The surface covered by this nanobody lies on the PH domain of human Rho guanine nucleotide exchange factor 7. It consists of β-strands bearing methionine, leucine and aromatic side chains, bordered by loops and an N-terminal helix. All structures and binding effects described here were predicted by computation, and none is an experimental finding.

Target sequence: DIKTLGNVTYMSQVLIQCAGSEEKNERYLLLFPNVLLMLSASPRMSGFIYQGKLPTTGMTITKLEDSENHRNAFEISGSMIERILVSCNNQQDLQEWVEHLQKQTK

Starting binder sequence: EVQLVESGGGVVQPGGSLRLSCAASGFTIEGNMMYWYRQAAGIERELIASILNPSVIKYVDSVKGRFTISRDNSENTMYLQMNSLRAEDTGLYYCAKAELEFGPGGLLLWIPKYWGQGTLVTVSS

Backbone model:
Amino acid sequence: DIKTLGNVTYMSQVLIQCAGSEEKNERYLLLFPNVLLMLSASPRMSGFIYQGKLPTTGMTITKLEDSENHRNAFEISGSMIERILVSCNNQQDLQEWVEHLQKQTK
Amino acid sequence: EVQLVESGGGVVQPGGSLRLSCAASGFTIEGNMMYWYRQAAGIERELIASILNPSVIKYVDSVKGRFTISRDNSENTMYLQMNSLRAEDTGLYYCAKAELEFGPGGLLLWIPKYWGQGTLVTVSS
């Protein structure tokens, strides 16, 4: 039941690059208190397509310095999580993600 | 106990501007997907803009570049700035609070559940 997830803590559109792939995918990350959902755009304005989820417990969040290959980025990793590179739209978006996720991984 | 009250509608000439407000009570707009809809005579309500936060905003093509959705969390109020108004923008404008539901095929939908009474916008020369 989706209502058991709680209120949305944060959401934004990002670029995702999973380990072992050169492909960068546009996704929306939707954060609830204990889980992070990965979504993609839907033709319906009110809709999003579910791509997967990660529990926030056990995540390690590493803020990355800007480089030629990514800007405004952080990395999600963990014992059960392949490394995921997340590129945000701007520094404010990056700060929001890092703050929210680090608070919830504790 | 959830209430939404729209205001700011009126009569304006083509090319003019209006700013609509949606005052919310009984919940906080922060963290909730909020919508603007409009309804012209003889047509079903059309979703025209959505906001969850400043990083998640969408518009229907017909209003892109002319309308701007925003919110003020401290006032618990959502806004719609409408510029370069056209006759086809005439209609009753509603704000709505949506709730997330699972749909078929892995689709997540924010379904409007609470509505305001609407505010009338008339664009005429």

Numbering is sequential along each chain and follows no antibody scheme. At the start, the binder's CDR2 lay over target M11 and S12, while CDR3 made backbone hydrogen bonds with target S46, F48 and Y50. Each design mutated the template, meaning the best binder up to that point.

## Design 1: S55P

Where S55P was made, the binder's predicted affinity fell steeply. The CDR2 serine had rested against target S12, but the variant could not be placed reliably on the target. Proline restricts the backbone and, directly after binder P54, may have distorted the turn.

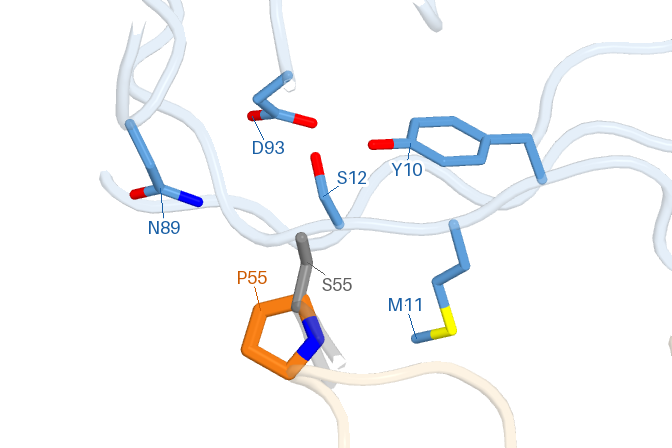
Binder mutation S55P near target Y10, M11 and S12, with the old side chain gray, the new one orange and target residues blue. Here and below, any dashes link polar atoms that lie close in one sampled model; some don't hold up in repeat predictions, and the text doesn't count them.

## Design 2: N53H

The N53H variant was predicted to leave the binder far less able to bind. Binder N53 had formed a hydrogen bond to the backbone of target M11, and no dependable complex emerged with histidine. The larger ring probably could not reproduce the geometry of the short amide.

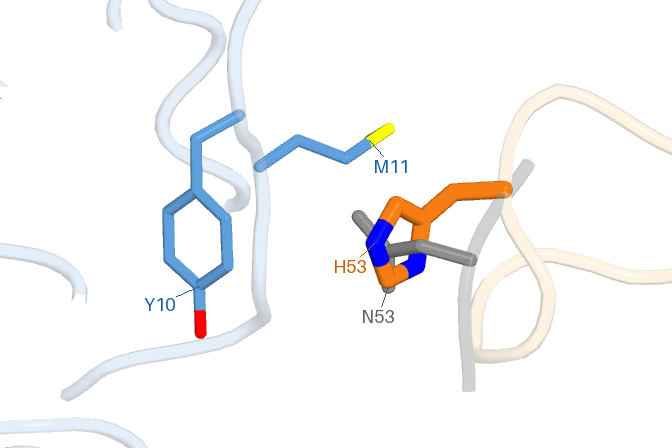
Binder mutation N53H beside target Y10 and M11.

## Design 3: Y35S+L107N+W110N

In modelled binding, Y35S+L107N+W110N greatly underperformed the template. Binder Y35 had grazed target S46, binder L107 had met target G47, and binder W110 had covered target V8 and F48. The variant's placement was uncertain. Exchanging large side chains for small polar ones plausibly removed hydrophobic burial, though no single mutation could be blamed.

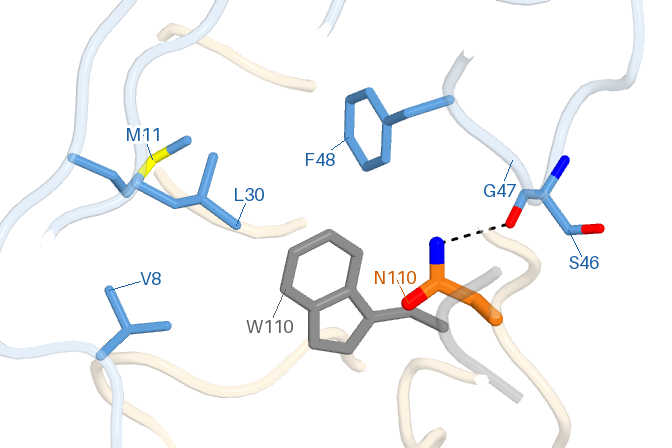
Binder mutation W110N among target V8, M11, L30 and F48.

## Design 4: L109W

Taken alone, L109W was expected to bind much less tightly than the template. The CDR3 leucine had leaned on R44 in a target loop. With no trustworthy arrangement for the variant, crowding by the indole ring remained only a possible explanation.

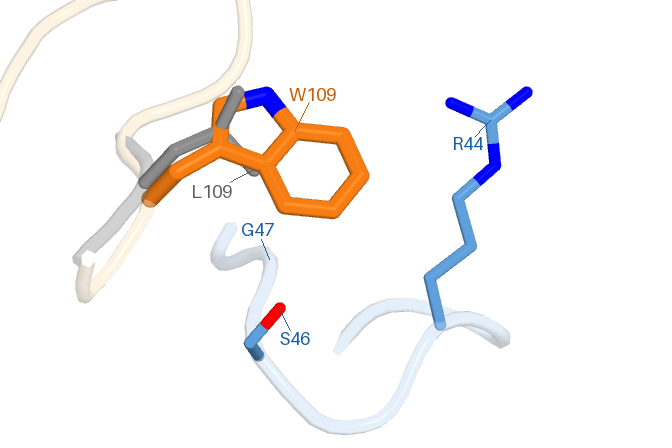
Binder mutation L109W near target R44, S46 and G47.

## Design 5: L109Y

In the L109Y variant, the binder's computed hold on the target was much weaker. Tyrosine lay against target S46 and G47 instead of R44, and the binder shifted. New contacts appeared, including a backbone hydrogen bond between binder G31 and target V8, but binder L47 and K58 lost target M45, and binder S55 lost target S12. Together with the tryptophan result, this suggested that position 109 accommodated large rings poorly.

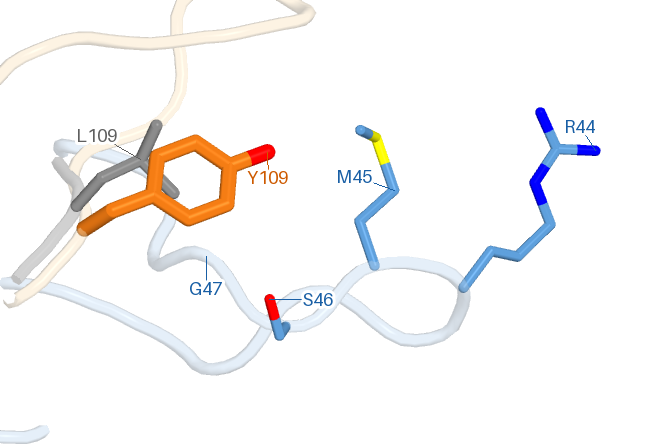
Binder mutation L109Y alongside target R44, M45, S46 and G47.

## Design 6: L100F+L107F+W110Y

L100F+L107F+W110Y was predicted to make the binder bind far worse. The replaced CDR3 residues had contacted target I2, G47, and V8 with F48, respectively. No reliable complex was obtained, so their effects could not be separated. Supplying aromatic rings was apparently not enough to fit this hydrophobic surface.

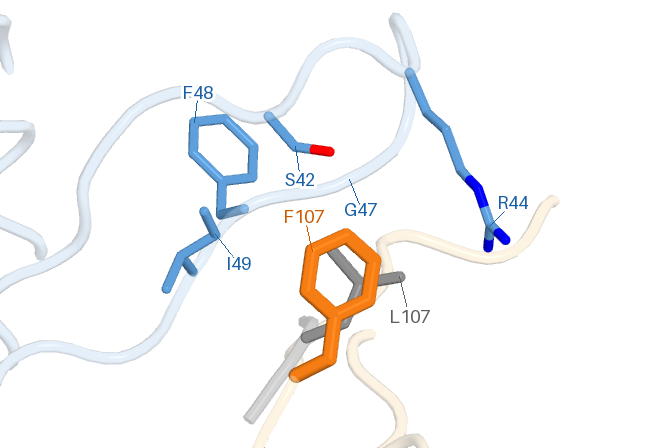
Binder mutation L107F near target S42, G47, F48 and I49.

## Design 7: G106N

Where G106N was made, predicted affinity climbed. Glycine and asparagine made the same backbone hydrogen bond with target Y50, so the contacts did not explain the gain. A less flexible residue may have helped hold CDR3 in its bound shape. This design replaced the starting sequence as the template.

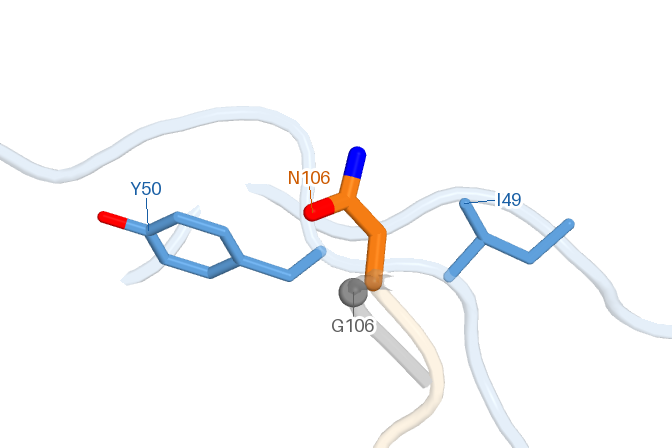
Binder mutation G106N beside target I49 and Y50.

## Design 8: L52F+K58R+L108P

The L52F+K58R+L108P variant was computed to be much less able to bind. Binder F52 reached target V8 as well as M11, and binder R58 formed hydrogen bonds to the target backbone at S42, M45 and G47. Binder P108 kept the backbone bond with target F48 but lacked leucine's contact with target Y50, and binder N106 lost its bond to that same tyrosine. Disturbed CDR3 pairing may have outweighed the CDR2 gains, although the mutations were not tested separately.

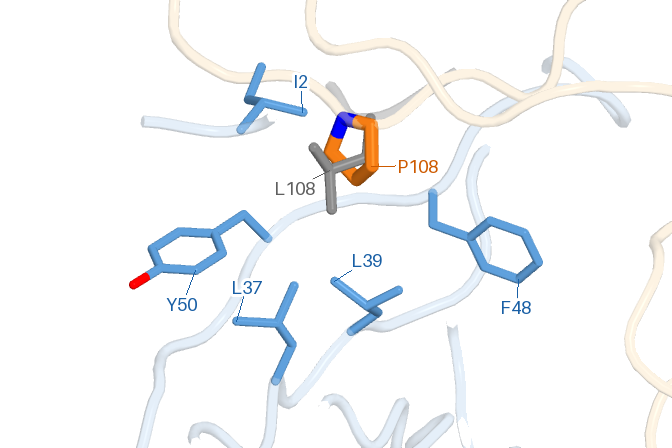
Binder mutation L108P among target I2, L39, F48 and Y50.

## Design 9: S55A

The predicted binding of S55A paralleled that of the template, which was retained. Here the serine only skimmed target Y10, M11, S12 and D93. Alanine stayed in light contact with all but D93, and binder N53 gained contact with target Y10. The hydroxyl appeared dispensable.

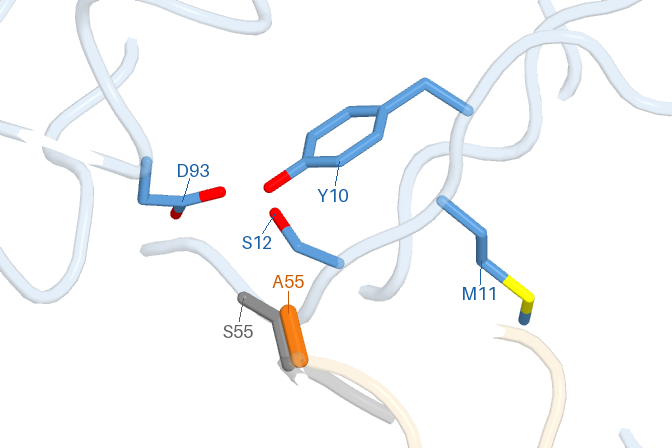
Binder mutation S55A near target Y10, M11, S12 and D93.

## Design 10: V56M

On its own, V56M was expected to bind more tightly than the template. Valine had engaged only target M11, whereas methionine extended across target M11, S12, Y28 and F48. Binder N53 and S55 also engaged target Y10, while binder K58, L107 and W110 gave up some packing. The long, flexible, nonpolar side chain probably covered the strand surface better. The template now carried V56M+G106N.

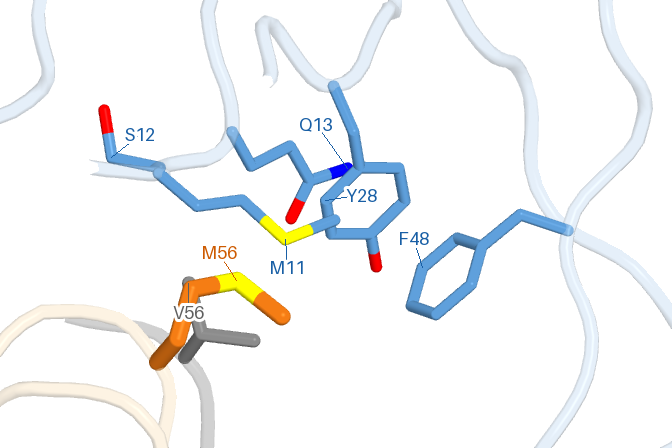
Binder mutation V56M with target M11, S12, Y28 and F48.

## Design 11: L108Y

In the L108Y variant, the modelled hold on the target was far weaker. Leucine had nestled against target L39 and Y50 while its backbone paired with target F48. The variant had no well-defined binding mode. Tyrosine may have been too large to occupy this site with the backbones still paired.

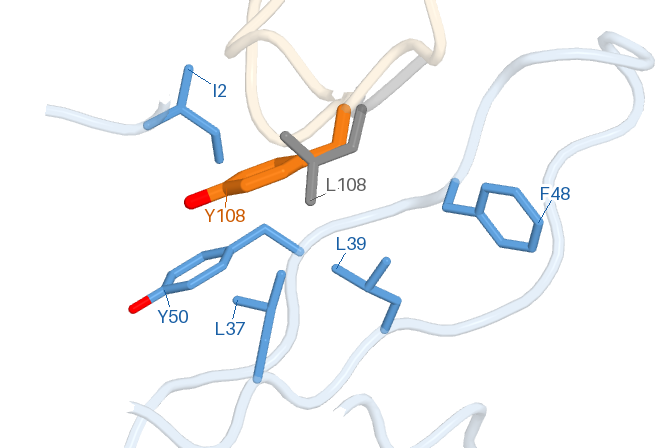
Binder mutation L108Y among target L37, L39, F48 and Y50.

## Design 12: L109K

L109K made no appreciable difference to predicted binding, and the template stood. Leucine's contact with target R44 gave way to a positive charge near that arginine, and binder M56 lost contact with target F48. The flexible lysine could perhaps turn its charge toward solvent, limiting the repulsion.

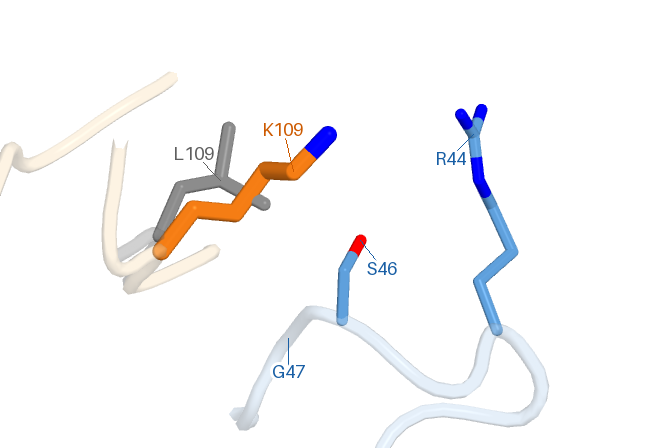
Binder mutation L109K near target R44, S46 and G47.

## Design 13: T28A

Where T28A was made, predicted affinity was preserved. Neither threonine nor alanine at this CDR1 position made a persistent contact with the target, which was consistent with the neutral result. The mutation was not carried forward.

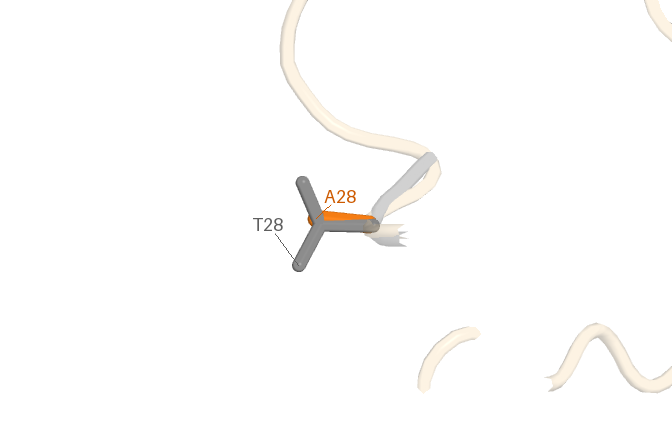
Binder mutation T28A, with no target residue close enough to be drawn.

## Design 14: S50R+N53H+S55F

The S50R+N53H+S55F variant was predicted to be far less able to bind. Binder R50 formed a hydrogen bond to the backbone of target M45, a residue the serine had scarcely reached. Binder H53 and F55 lay against target M11 and S12, but the hydrogen bonds from these positions to target M11 and Y10 were gone. Because N53H alone had been damaging earlier, it was a likely contributor.

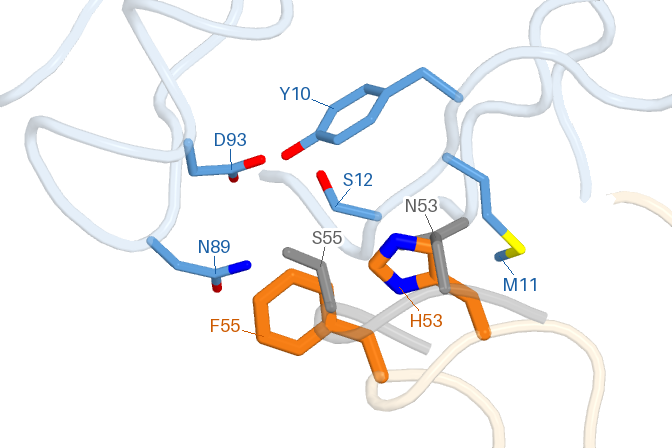
Binder mutations S55F and N53H near target Y10, M11 and S12.

## Design 15: M56N

In computed binding, M56N fell far short of the template. Methionine had spanned target M11, S12, Y28 and F48, while asparagine merely brushed M11. The results for methionine, valine and asparagine suggested that this patch rewarded both reach and nonpolar character.

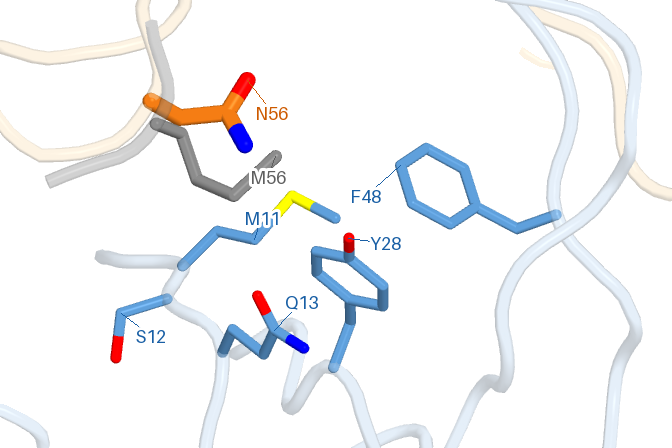
Binder mutation M56N with target M11, S12, Y28 and F48.

## Design 16: L107M

Taken alone, L107M was expected to bind about as tightly as the template, and it was not adopted. Leucine had sat loosely near target S42, R44 and G47 through I49, whereas methionine settled against S42. Binder W110 traded target V8 for M11, and binder G31 lost its backbone bond with target V8. These gains and losses may have cancelled.

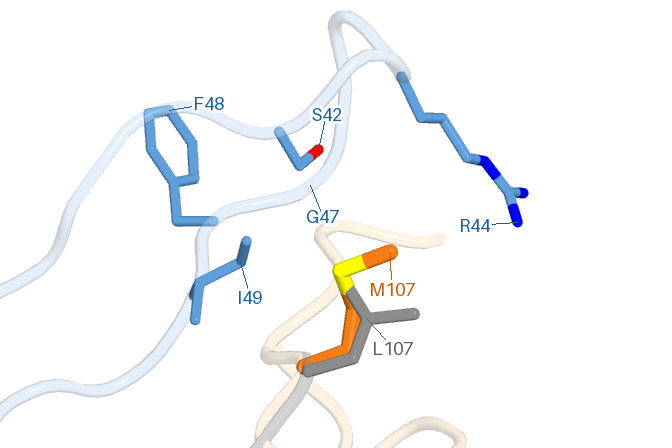
Binder mutation L107M near target S42, R44, G47 and I49.

## Design 17: N53R

In the N53R variant, the predicted hold on the target was much weaker. Asparagine had fitted against target Y10 while bonding to the backbone of target M11. The arginine variant could not be positioned with any certainty. As with histidine, the ability to donate a hydrogen bond seemed insufficient without suitable length and shape.

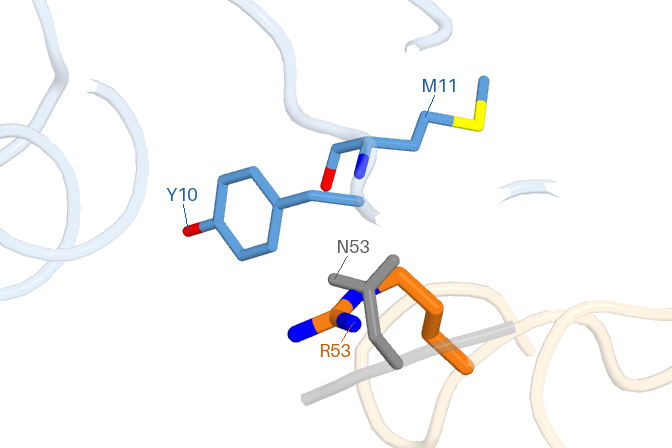
Binder mutation N53R beside target Y10 and M11.

## Design 18: L100V

L100V was modelled to make the binder bind worse. Leucine had touched target I2 and F32, but valine reached only I2. Elsewhere, binder G31 and L52 lost target V8 and binder S55 lost packing with target Y10, although binder K58 and W110 regained target F48 and M11, respectively. Valine's branching next to the backbone may have altered how the loop sat.

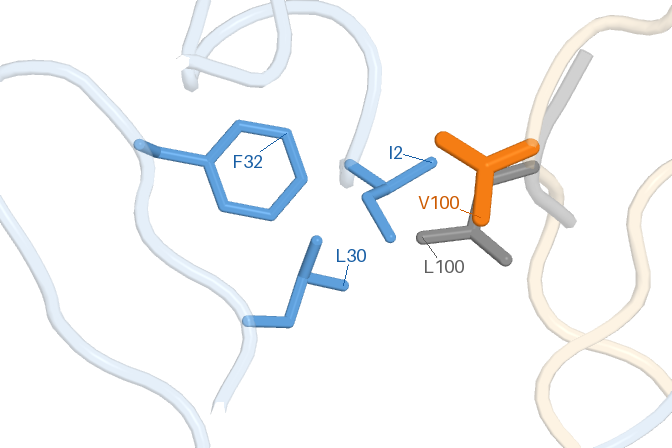
Binder mutation L100V near target I2, L30 and F32.

## Design 19: S55A+L100P+L109K

Where S55A+L100P+L109K was made, predicted affinity rose, and the design became the template. Binder A55 gave up the hydrogen bond to target Y10, binder P100 kept target I2 but not F32, and binder K109 lay against target S46 instead of R44. Binder T28 and N32 gained hydrogen bonds to target N7, and binder L107 regained target G47, while binder M56, K58 and W110 lost some packing.

S55A and L109K had each been neutral alone, but L100P was never isolated, so the gain could be assigned only to the combination. Since valine and proline both lost target F32, loop shape may have mattered more than that contact.

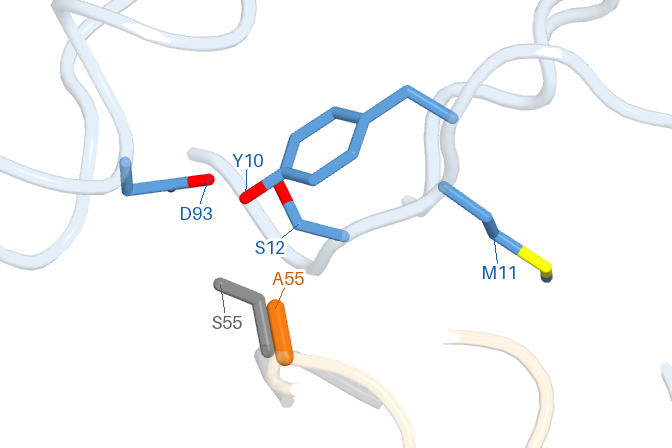
Binder mutation S55A with target Y10, M11, S12 and D93.

## The resulting binder

The best design overall was design 19, which carried S55A+V56M+L100P+G106N+L109K. It was predicted to bind far better than the starting nanobody, and its interface was modelled with confidence.

Final binder sequence: EVQLVESGGGVVQPGGSLRLSCAASGFTIEGNMMYWYRQAAGIERELIASILNPAMIKYVDSVKGRFTISRDNSENTMYLQMNSLRAEDTGLYYCAKAEPEFGPGNLLKWIPKYWGQGTLVTVSS

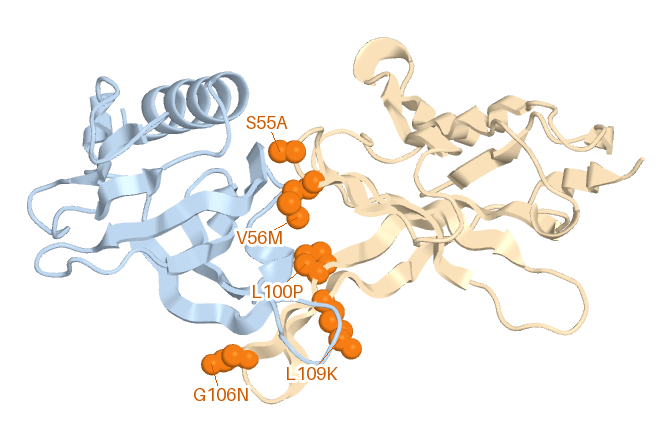
The whole final complex, with the target pale blue, the binder pale orange and side chains that differ from the start shown as orange spheres.

The predictions favored a CDR3 paired with the target backbone, through binder N106 at target Y50 and binder L108 at target F48. Hydrophobic side chains surrounded this pairing: binder L108 against target I2, L39 and F48, binder F102 against target I2 and Y50, and binder W110 against target M11, L30 and F48. In CDR2, they favored asparagine at 53 to bond with the backbone of target M11, a small serine or alanine at 55, and a long nonpolar side chain at 56 to reach target Y28. In the best design, CDR1 added hydrogen bonds to target N7 and V8, and proline occupied position 100, though it was supported only in combination. Leucine or methionine served at binder position 107, and leucine or lysine at 109.

The predictions disfavored larger side chains at binder position 53, proline at 55, a short polar residue at 56, valine at 100, and large aromatic rings at 108 or 109. They also argued against gaining hydrogen bonds to the loop around target M45 at the expense of those to the target strands at M11 and Y50.